Biochemist: The target is a bacterial CYTH domain-containing protein: MATEIERKFLVKNDAWRDAVKKASFYRQGYLANSDGASVRVRVADGTGYLNIKSMTLGVSRHEFEYVIPVSDAEQMLDELCLGPKIEKTRYFVDHGHHLWEVDVFEGDNKGLVVAEVELNAEDEDFERPSWVGREVSDDKRYYNVCLVQHPYREWKDTD

The starting nanobody, numbered sequentially along its chain, is: QVQLQESGGGLVQPGGSLRLSCAASGSTSSIYLMGWYRQVPGKERELVATINSDGTTVFADSARGRFTISRGNAKNTVYLQMNNLKPEDTAVYYCWSVSLRYGGASTWGQGTQVTVSS

Predicted structure:
Amino acid sequence: MATEIERKFLVKNDAWRDAVKKASFYRQGYLANSDGASVRVRVADGTGYLNIKSMTLGVSRHEFEYVIPVSDAEQMLDELCLGPKIEKTRYFVDHGHHLWEVDVFEGDNKGLVVAEVELNAEDEDFERPSWVGREVSDDKRYYNVCLVQHPYREWKDTD
Amino acid sequence: QVQLQESGGGLVQPGGSLRLSCAASGSTSSIYLMGWYRQVPGKERELVATINSDGTTVFADSARGRFTISRGNAKNTVYLQMNNLKPEDTAVYYCWSVSLRYGGASTWGQGTQVTVSS
Repeated sequence: MATEIERKFLVKNDAWRDAVKKASFYRQGYLANSDGASVRVRVADGTGYLNIKSMTLGVSRHEFEYVIPVSDAEQMLDELCLGPKIEKTRYFVDHGHHLWEVDVFEGDNKGLVVAEVELNAEDEDFERPSWVGREVSDDKRYYNVCLVQHPYREWKDTD
Repeated sequence: QVQLQESGGGLVQPGGSLRLSCAASGSTSSIYLMGWYRQVPGKERELVATINSDGTTVFADSARGRFTISRGNAKNTVYLQMNNLKPEDTAVYYCWSVSLRYGGASTWGQGTQVTVSS
């Protein structure tokens, strides 16, 4: 249980691919999505998680996360989720004094790559890697709970 | 279910090369990602390299420029070519795979020892 403070960015090139320390495959979906909170199940690296996040906009959110039996998590994902699942590979990349998480999405969100950095305070300074592009922390479309409703494949280009 | 079998480990002198192989069997058509981790005794496993189904690769910083990863013709085998080996590359190397169709299940091989010493 903690306040999660993170900033989200687009990725402008693939230079990060040569400096990865870990990869985890995530399969996740939502059991409930209300105006105040979302309830998410995730399987990653053989572990099941139940996660509740506030629906607050911006970089700071309340988060509650609990380890659950992975077999229960898989059954919930298969049988109880409110719509499509998100599948993505999370790559962990050190830069400066921070750990970056680069999410490469699959399925209905294929083509989307989002980088995140988790911070200890909203005003914490961090070094931006050369491969980091525009910040999208204020753009709801890039949040997992919104991607379930409006997958990246369905986004209209400004053309 | 996917099963993984590593081969190609052994003893090599500093500056030398080895080629590791990992053969996948079982339900291999759903494999999305294959790769290699390594483990030094007393430490956690660390990523070395991955390759996905479209050929896109990812490397650890320690492997950059020295190692390459590729898939065989049948797509069920992955190779790690390790060049300019250093004593710090000494570890057990594990093949790793992820299958999308079986709930994103990951599978590990039994490991193959690589030892770099004169």

Structural biologist: All the structures and effects on binding here are computed, not measured.

Biochemist: The first trial is T57L, in the binder's CDR2, where the threonine only grazes target R17. Might this variant be expected to bind more poorly?

Structural biologist: No; binding should be similar. Leucine also just brushes R17, which suggests the side chain contributes little, and binder L47 stops resting against target K21. The starting design remains the current lead.

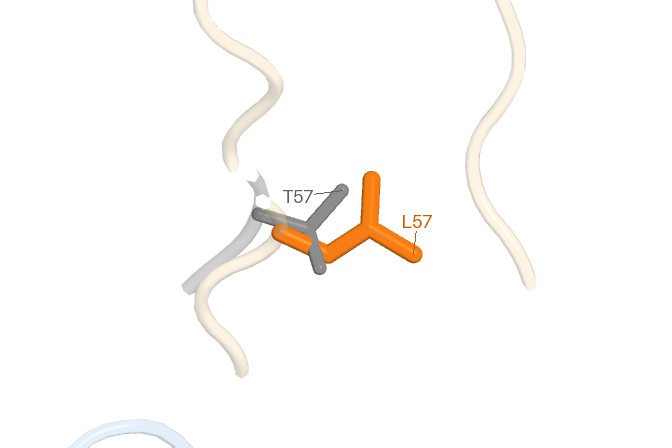
T57L, with no target residue near enough to draw; close-ups show the old side chain in gray, the new in orange and target residues in blue. Throughout, dashed lines are the polar contacts of just the one model drawn; the text follows the consensus of the predictions, so the two can differ.

Biochemist: In CDR3, G103 skims target R27. Is binding impaired by G103S?

Structural biologist: No, it's predicted to be preserved. The serine sits against target E74 and hydrogen-bonds to it, but that brings no clear benefit, so the swap isn't kept.

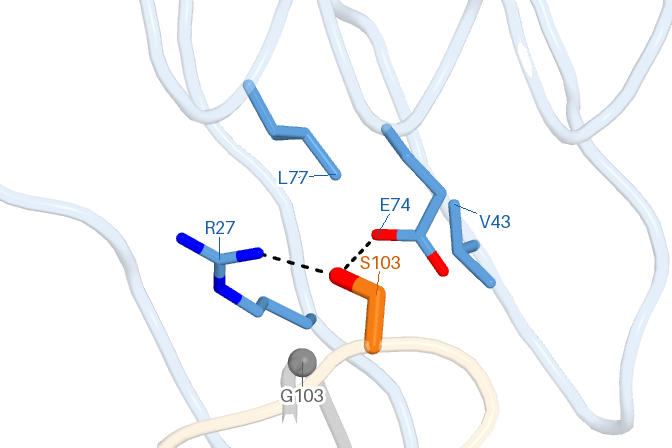
G103S with target R27, V43, E74 and L77.

Biochemist: V58, in CDR2, nestles against target V20 and Y91. Can you tell me whether V58L makes this a weaker binder?

Structural biologist: Yes, a far weaker one in the prediction, with no reliable bound arrangement. Leucine is hydrophobic too, but longer, so it may not fit the space beside those residues. Valine stays.

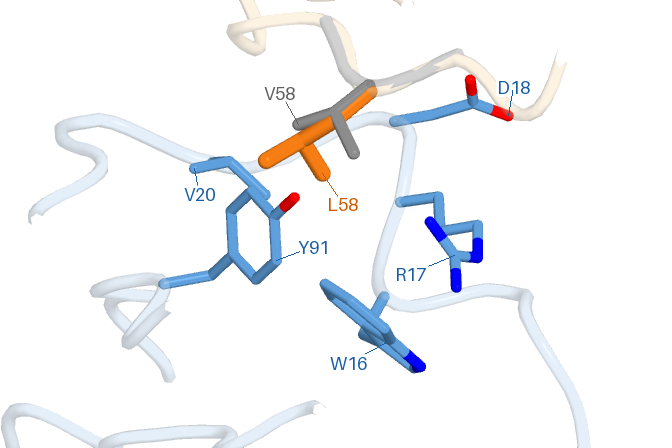
V58L laid onto the earlier design's pose, with target W16, R17, D18, V20 and Y91.

Biochemist: Y32, in CDR1, lies against target F25 and E106 and hydrogen-bonds to E106. Is Y32D worth it?

Structural biologist: Probably not; binding is predicted to fall sharply, and the variant can't be placed with confidence. Aspartate removes the ring beside F25 and brings a negative charge near E106, either of which could hurt. The swap is dropped.

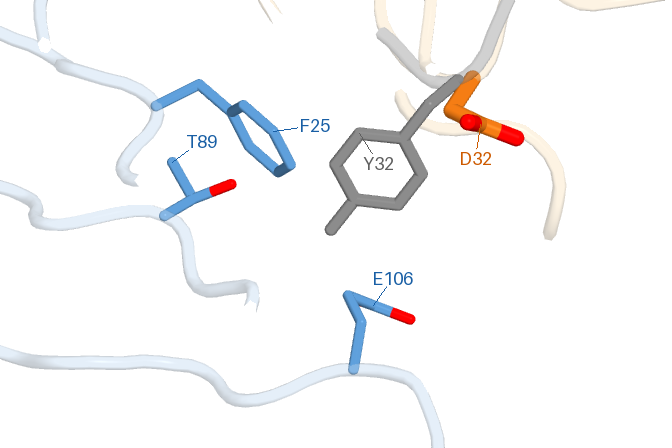
Y32D laid onto the earlier design's pose, with target F25, T89 and E106.

Biochemist: Back to binder V58, against target V20 and Y91. How's binding affected by V58I?

Structural biologist: Negatively, by the prediction, and the binder's placement is again uncertain. Isoleucine keeps valine's branching and adds one carbon, so, taken with leucine, it points to limited room. The current lead is unchanged.

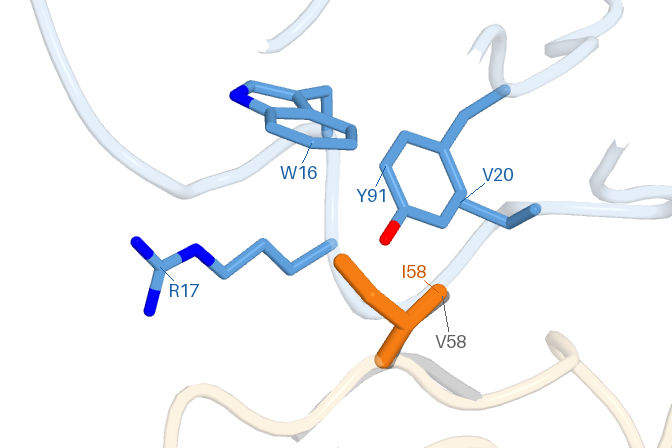
V58I with target W16, R17, V20 and Y91.

Biochemist: G104, in CDR3, has only a glancing contact with target F25. Might G104D be expected to bind more poorly?

Structural biologist: Yes, poorer binding is expected. The aspartate finds no stable partner, and binder L47 loses its backbone hydrogen bond with target K21. An uncompensated charge near the interface may be the cost. Glycine stays.

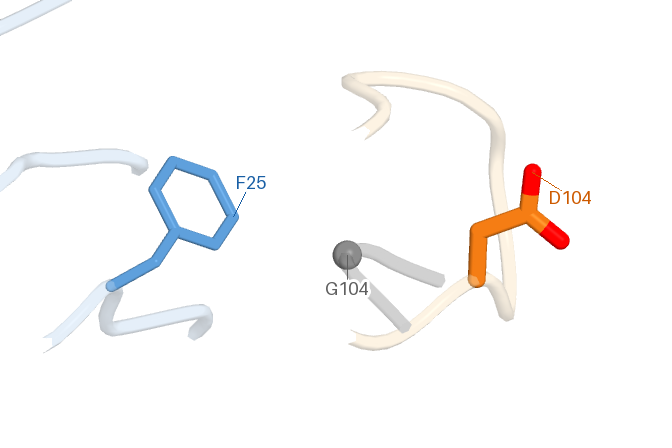
G104D with target F25.

Biochemist: Binder V58 again, still touching target V20 and Y91. Is binding impaired by V58A?

Structural biologist: Not at all; it's predicted to be greatly enhanced. Alanine keeps both contacts, and the backbone of neighbouring T57 gains a hydrogen bond to target R17. Binder L47 loses its backbone bond with target K21, and binder W96 its contact with target A23. Since both larger side chains fare worse, the smaller one probably lets this stretch of CDR2 settle more snugly. V58A becomes the current lead.

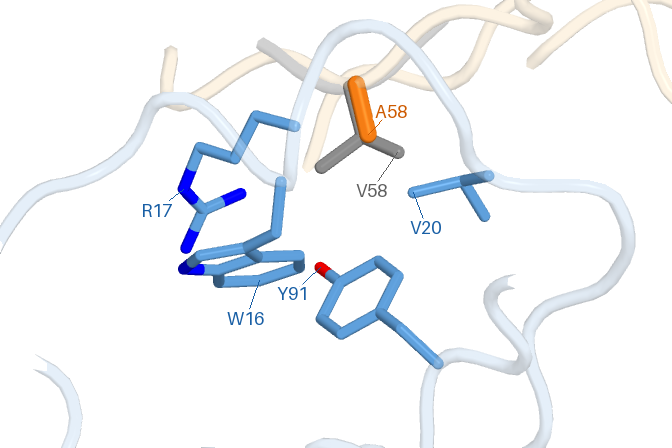
V58A with target W16, R17, V20 and Y91.

Biochemist: With the backbone of binder T57 now bonded to target R17, I wonder whether T57Q makes a weaker binder.

Structural biologist: Not weaker, just equivalent, as modelled. Glutamine keeps that bond, which needs no particular side chain, and this fits the earlier tolerance of leucine. The swap isn't carried forward.

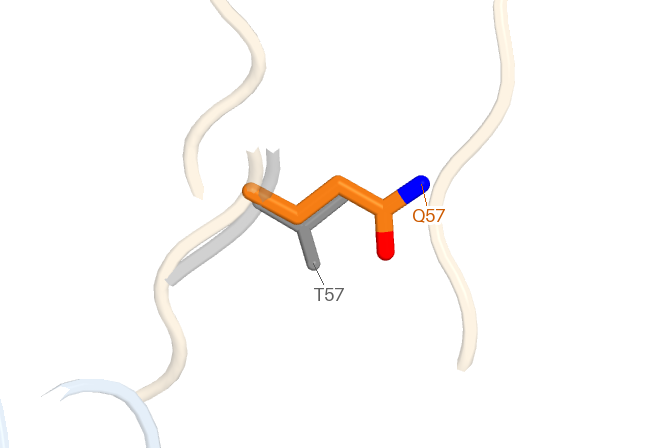
T57Q, with no target residue near enough to draw.

Biochemist: F59, in CDR2, makes backbone-to-backbone hydrogen bonds with target R17, A19 and V20. Would F59W be worth it?

Structural biologist: Probably not; binding is predicted to fall. Tryptophan retains all those bonds, so the contacts don't explain the loss, though its larger ring system may be harder to accommodate. Phenylalanine stays.

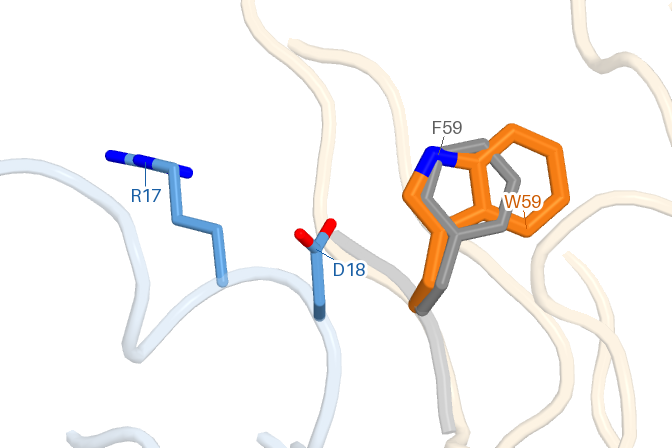
F59W with target R17 and D18.

Biochemist: At that same position, paired with the backbone of target R17, A19 and V20, how's binding affected by F59I?

Structural biologist: Negatively, in the computed result. The backbone bonds persist, and isoleucine even adds a contact with target D18. Perhaps a flat ring supports this part of the binder better than a branched chain does. The swap is set aside.

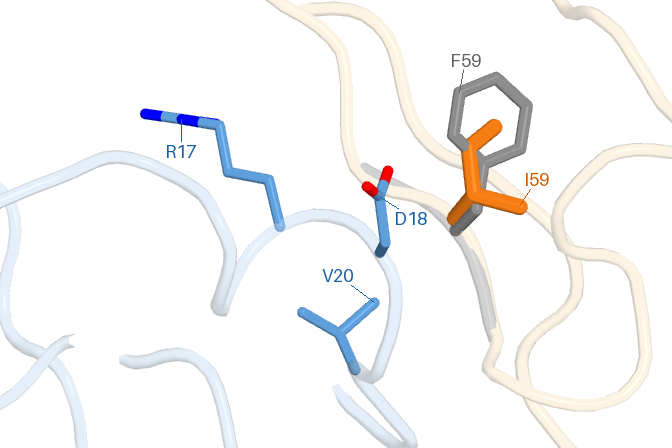
F59I with target R17, D18 and V20.

Biochemist: Starting from the same phenylalanine and its backbone bonds, might F59Y be expected to bind more poorly?

Structural biologist: No; binding should be similar. The bonds are intact here too, so they can't distinguish these variants. My inference is that the position suits a single aromatic ring, with or without a hydroxyl. The current lead keeps F59.

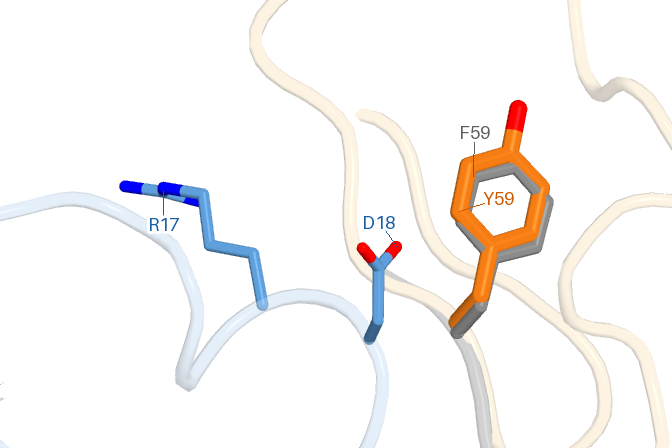
F59Y with target R17 and D18.

Biochemist: In the current lead, the backbone of G103 hydrogen-bonds to target E74 and to the backbone of target A44 and G46. Is binding impaired by G103Y?

Structural biologist: Yes, it's predicted to be severely impaired. Tyrosine lies against target V43, E74 and D78 and hydrogen-bonds to D78, but glycine's backbone bonds are gone. Binder W96 regains target A23, while binder A58 loses target V20. The bulky ring probably keeps the loop's backbone from approaching the target, and its own contacts don't compensate. Glycine stays.

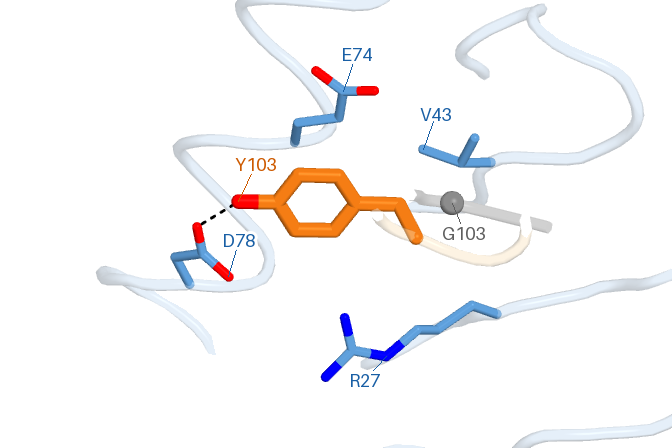
G103Y, with the old binder laid onto the new pose, beside target R27, V43, E74 and D78.

Biochemist: R101, also in CDR3, only just reaches target E74. Could you tell me if R101G makes this a weaker binder?

Structural biologist: Yes, weaker, according to the prediction. Yet the glycine backbone bonds to target E87, binder L47 recovers its backbone bond with target K21, and binder W96 meets target A23 again. Those gains don't account for a decline. A floppier loop, or losing a positive charge near acidic target residues, might. The swap isn't kept.

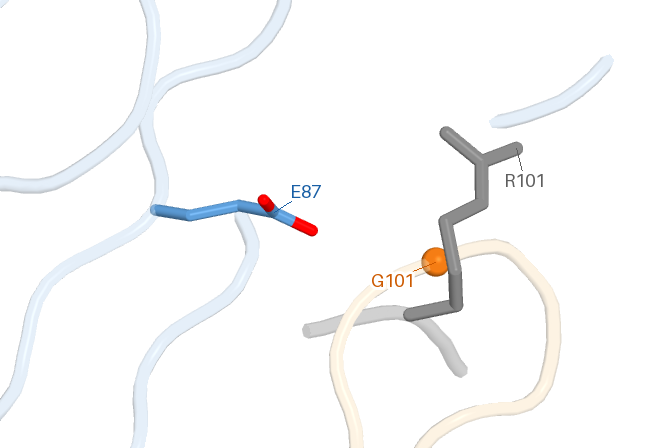
R101G, with the old binder laid onto the new pose, beside target E87.

Biochemist: Binder G104 now shares a backbone-to-backbone hydrogen bond with target D45. What about G104N, is it worth it?

Structural biologist: Not for binding; no change is expected. Asparagine trades that bond for hydrogen bonds to the backbone of target F25 and V43. It is about aspartate's size, which hints that charge is the trouble with G104D, although the two trials start from different leads. The current lead stands.

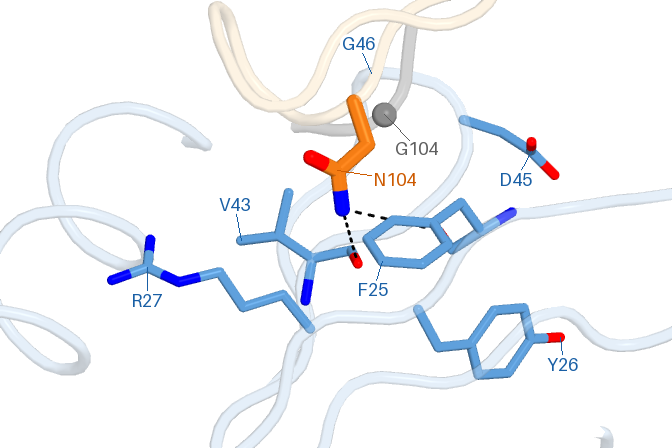
G104N with target F25, Y26, R27, V43, D45 and G46.

Biochemist: L100, in CDR3, leans on target F25. How's binding affected by L100R?

Structural biologist: Positively; stronger binding is predicted. Arginine still lies against F25 and adds a salt bridge with target E87. Binder Y32 also gains a hydrogen bond to the backbone of target T89, and binder W96 regains target A23. Arginine likely suits this spot because its hydrocarbon stem stands in for leucine while its charged tip reaches the glutamate. L100R joins V58A in the current lead.

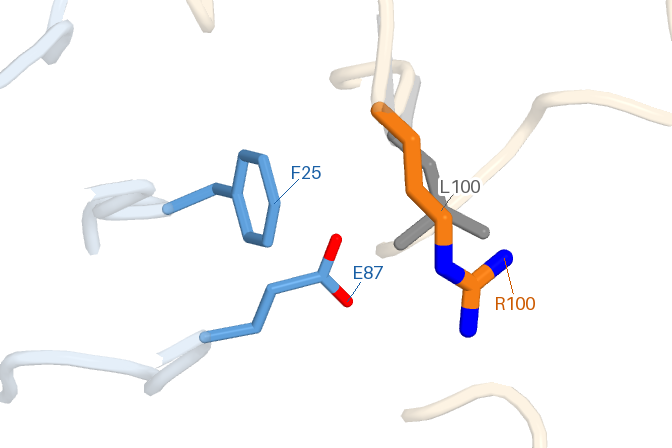
L100R with target F25 and E87.

Biochemist: In this lead, the backbone of G103 bonds to target E74 and to the backbone of target A44, D45 and G46. Might G103L be expected to bind more poorly?

Structural biologist: Yes, much poorer binding is expected. Leucine rests on target R27, and those bonds vanish, as do the ones from binder G104 to target D45 and from binder Y32 to the backbone of target T89. As with tyrosine, bulk seems to displace the loop, whereas the small serine is tolerated in the starting design. The swap is dropped.

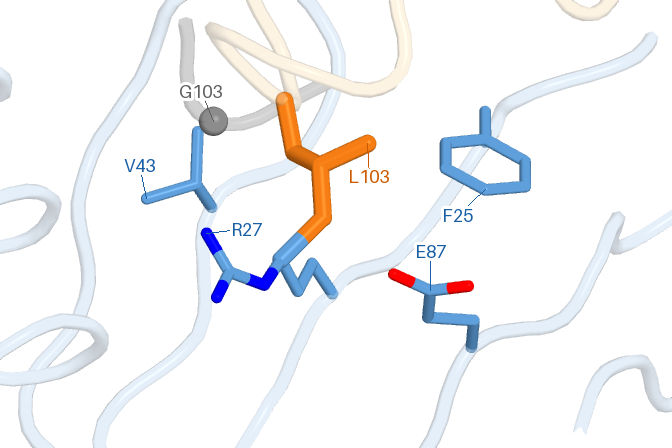
G103L, with the old binder laid onto the new pose, beside target F25, R27, V43 and E87.

Biochemist: Which design comes out best overall?

Structural biologist: V58A+L100R, which is predicted to bind far better than the start and has a confidently modelled interface. Its sequence is: QVQLQESGGGLVQPGGSLRLSCAASGSTSSIYLMGWYRQVPGKERELVATINSDGTTAFADSARGRFTISRGNAKNTVYLQMNNLKPEDTAVYYCWSVSRRYGGASTWGQGTQVTVSS

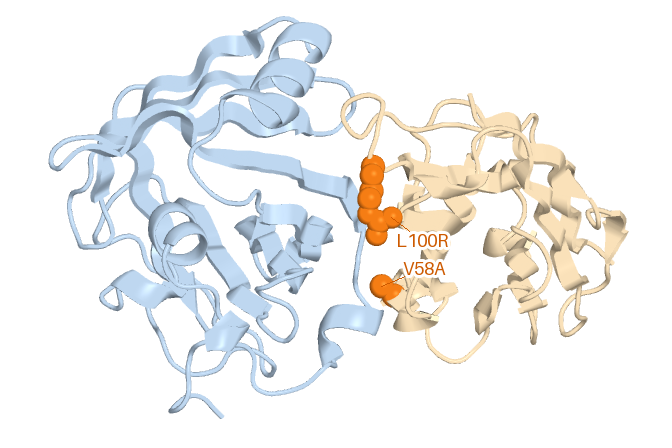
The whole final complex, with the target in pale blue, the binder in pale orange and the V58A+L100R side chains as orange spheres.

Biochemist: So what does this target want from a binder?

Structural biologist: The predictions favor two close backbone contacts. In CDR2, binder T57 and F59 hydrogen-bond along the target stretch from R17 to V20. In CDR3, binder G103 and G104 do so along target A44 to G46. Side chains supply the rest: binder Y32, V98 and R100 gather around target F25, while framework L47 covers target V20 to K22.

The favored choices on the binder are a small alanine at 58, facing target Y91, and an arginine at 100 that can both touch target F25 and pair with target E87. The predictions also support keeping tyrosine at 32, phenylalanine or tyrosine at 59, arginine at 101 and glycine at 103, while 57 accepts both replacements tried. They argue against side chains larger than valine at 58, bulk at 103, and aspartate at 32 or 104. Extra side-chain contacts look like a poor trade here when they come with bulk that pushes the binder's backbone away from the target.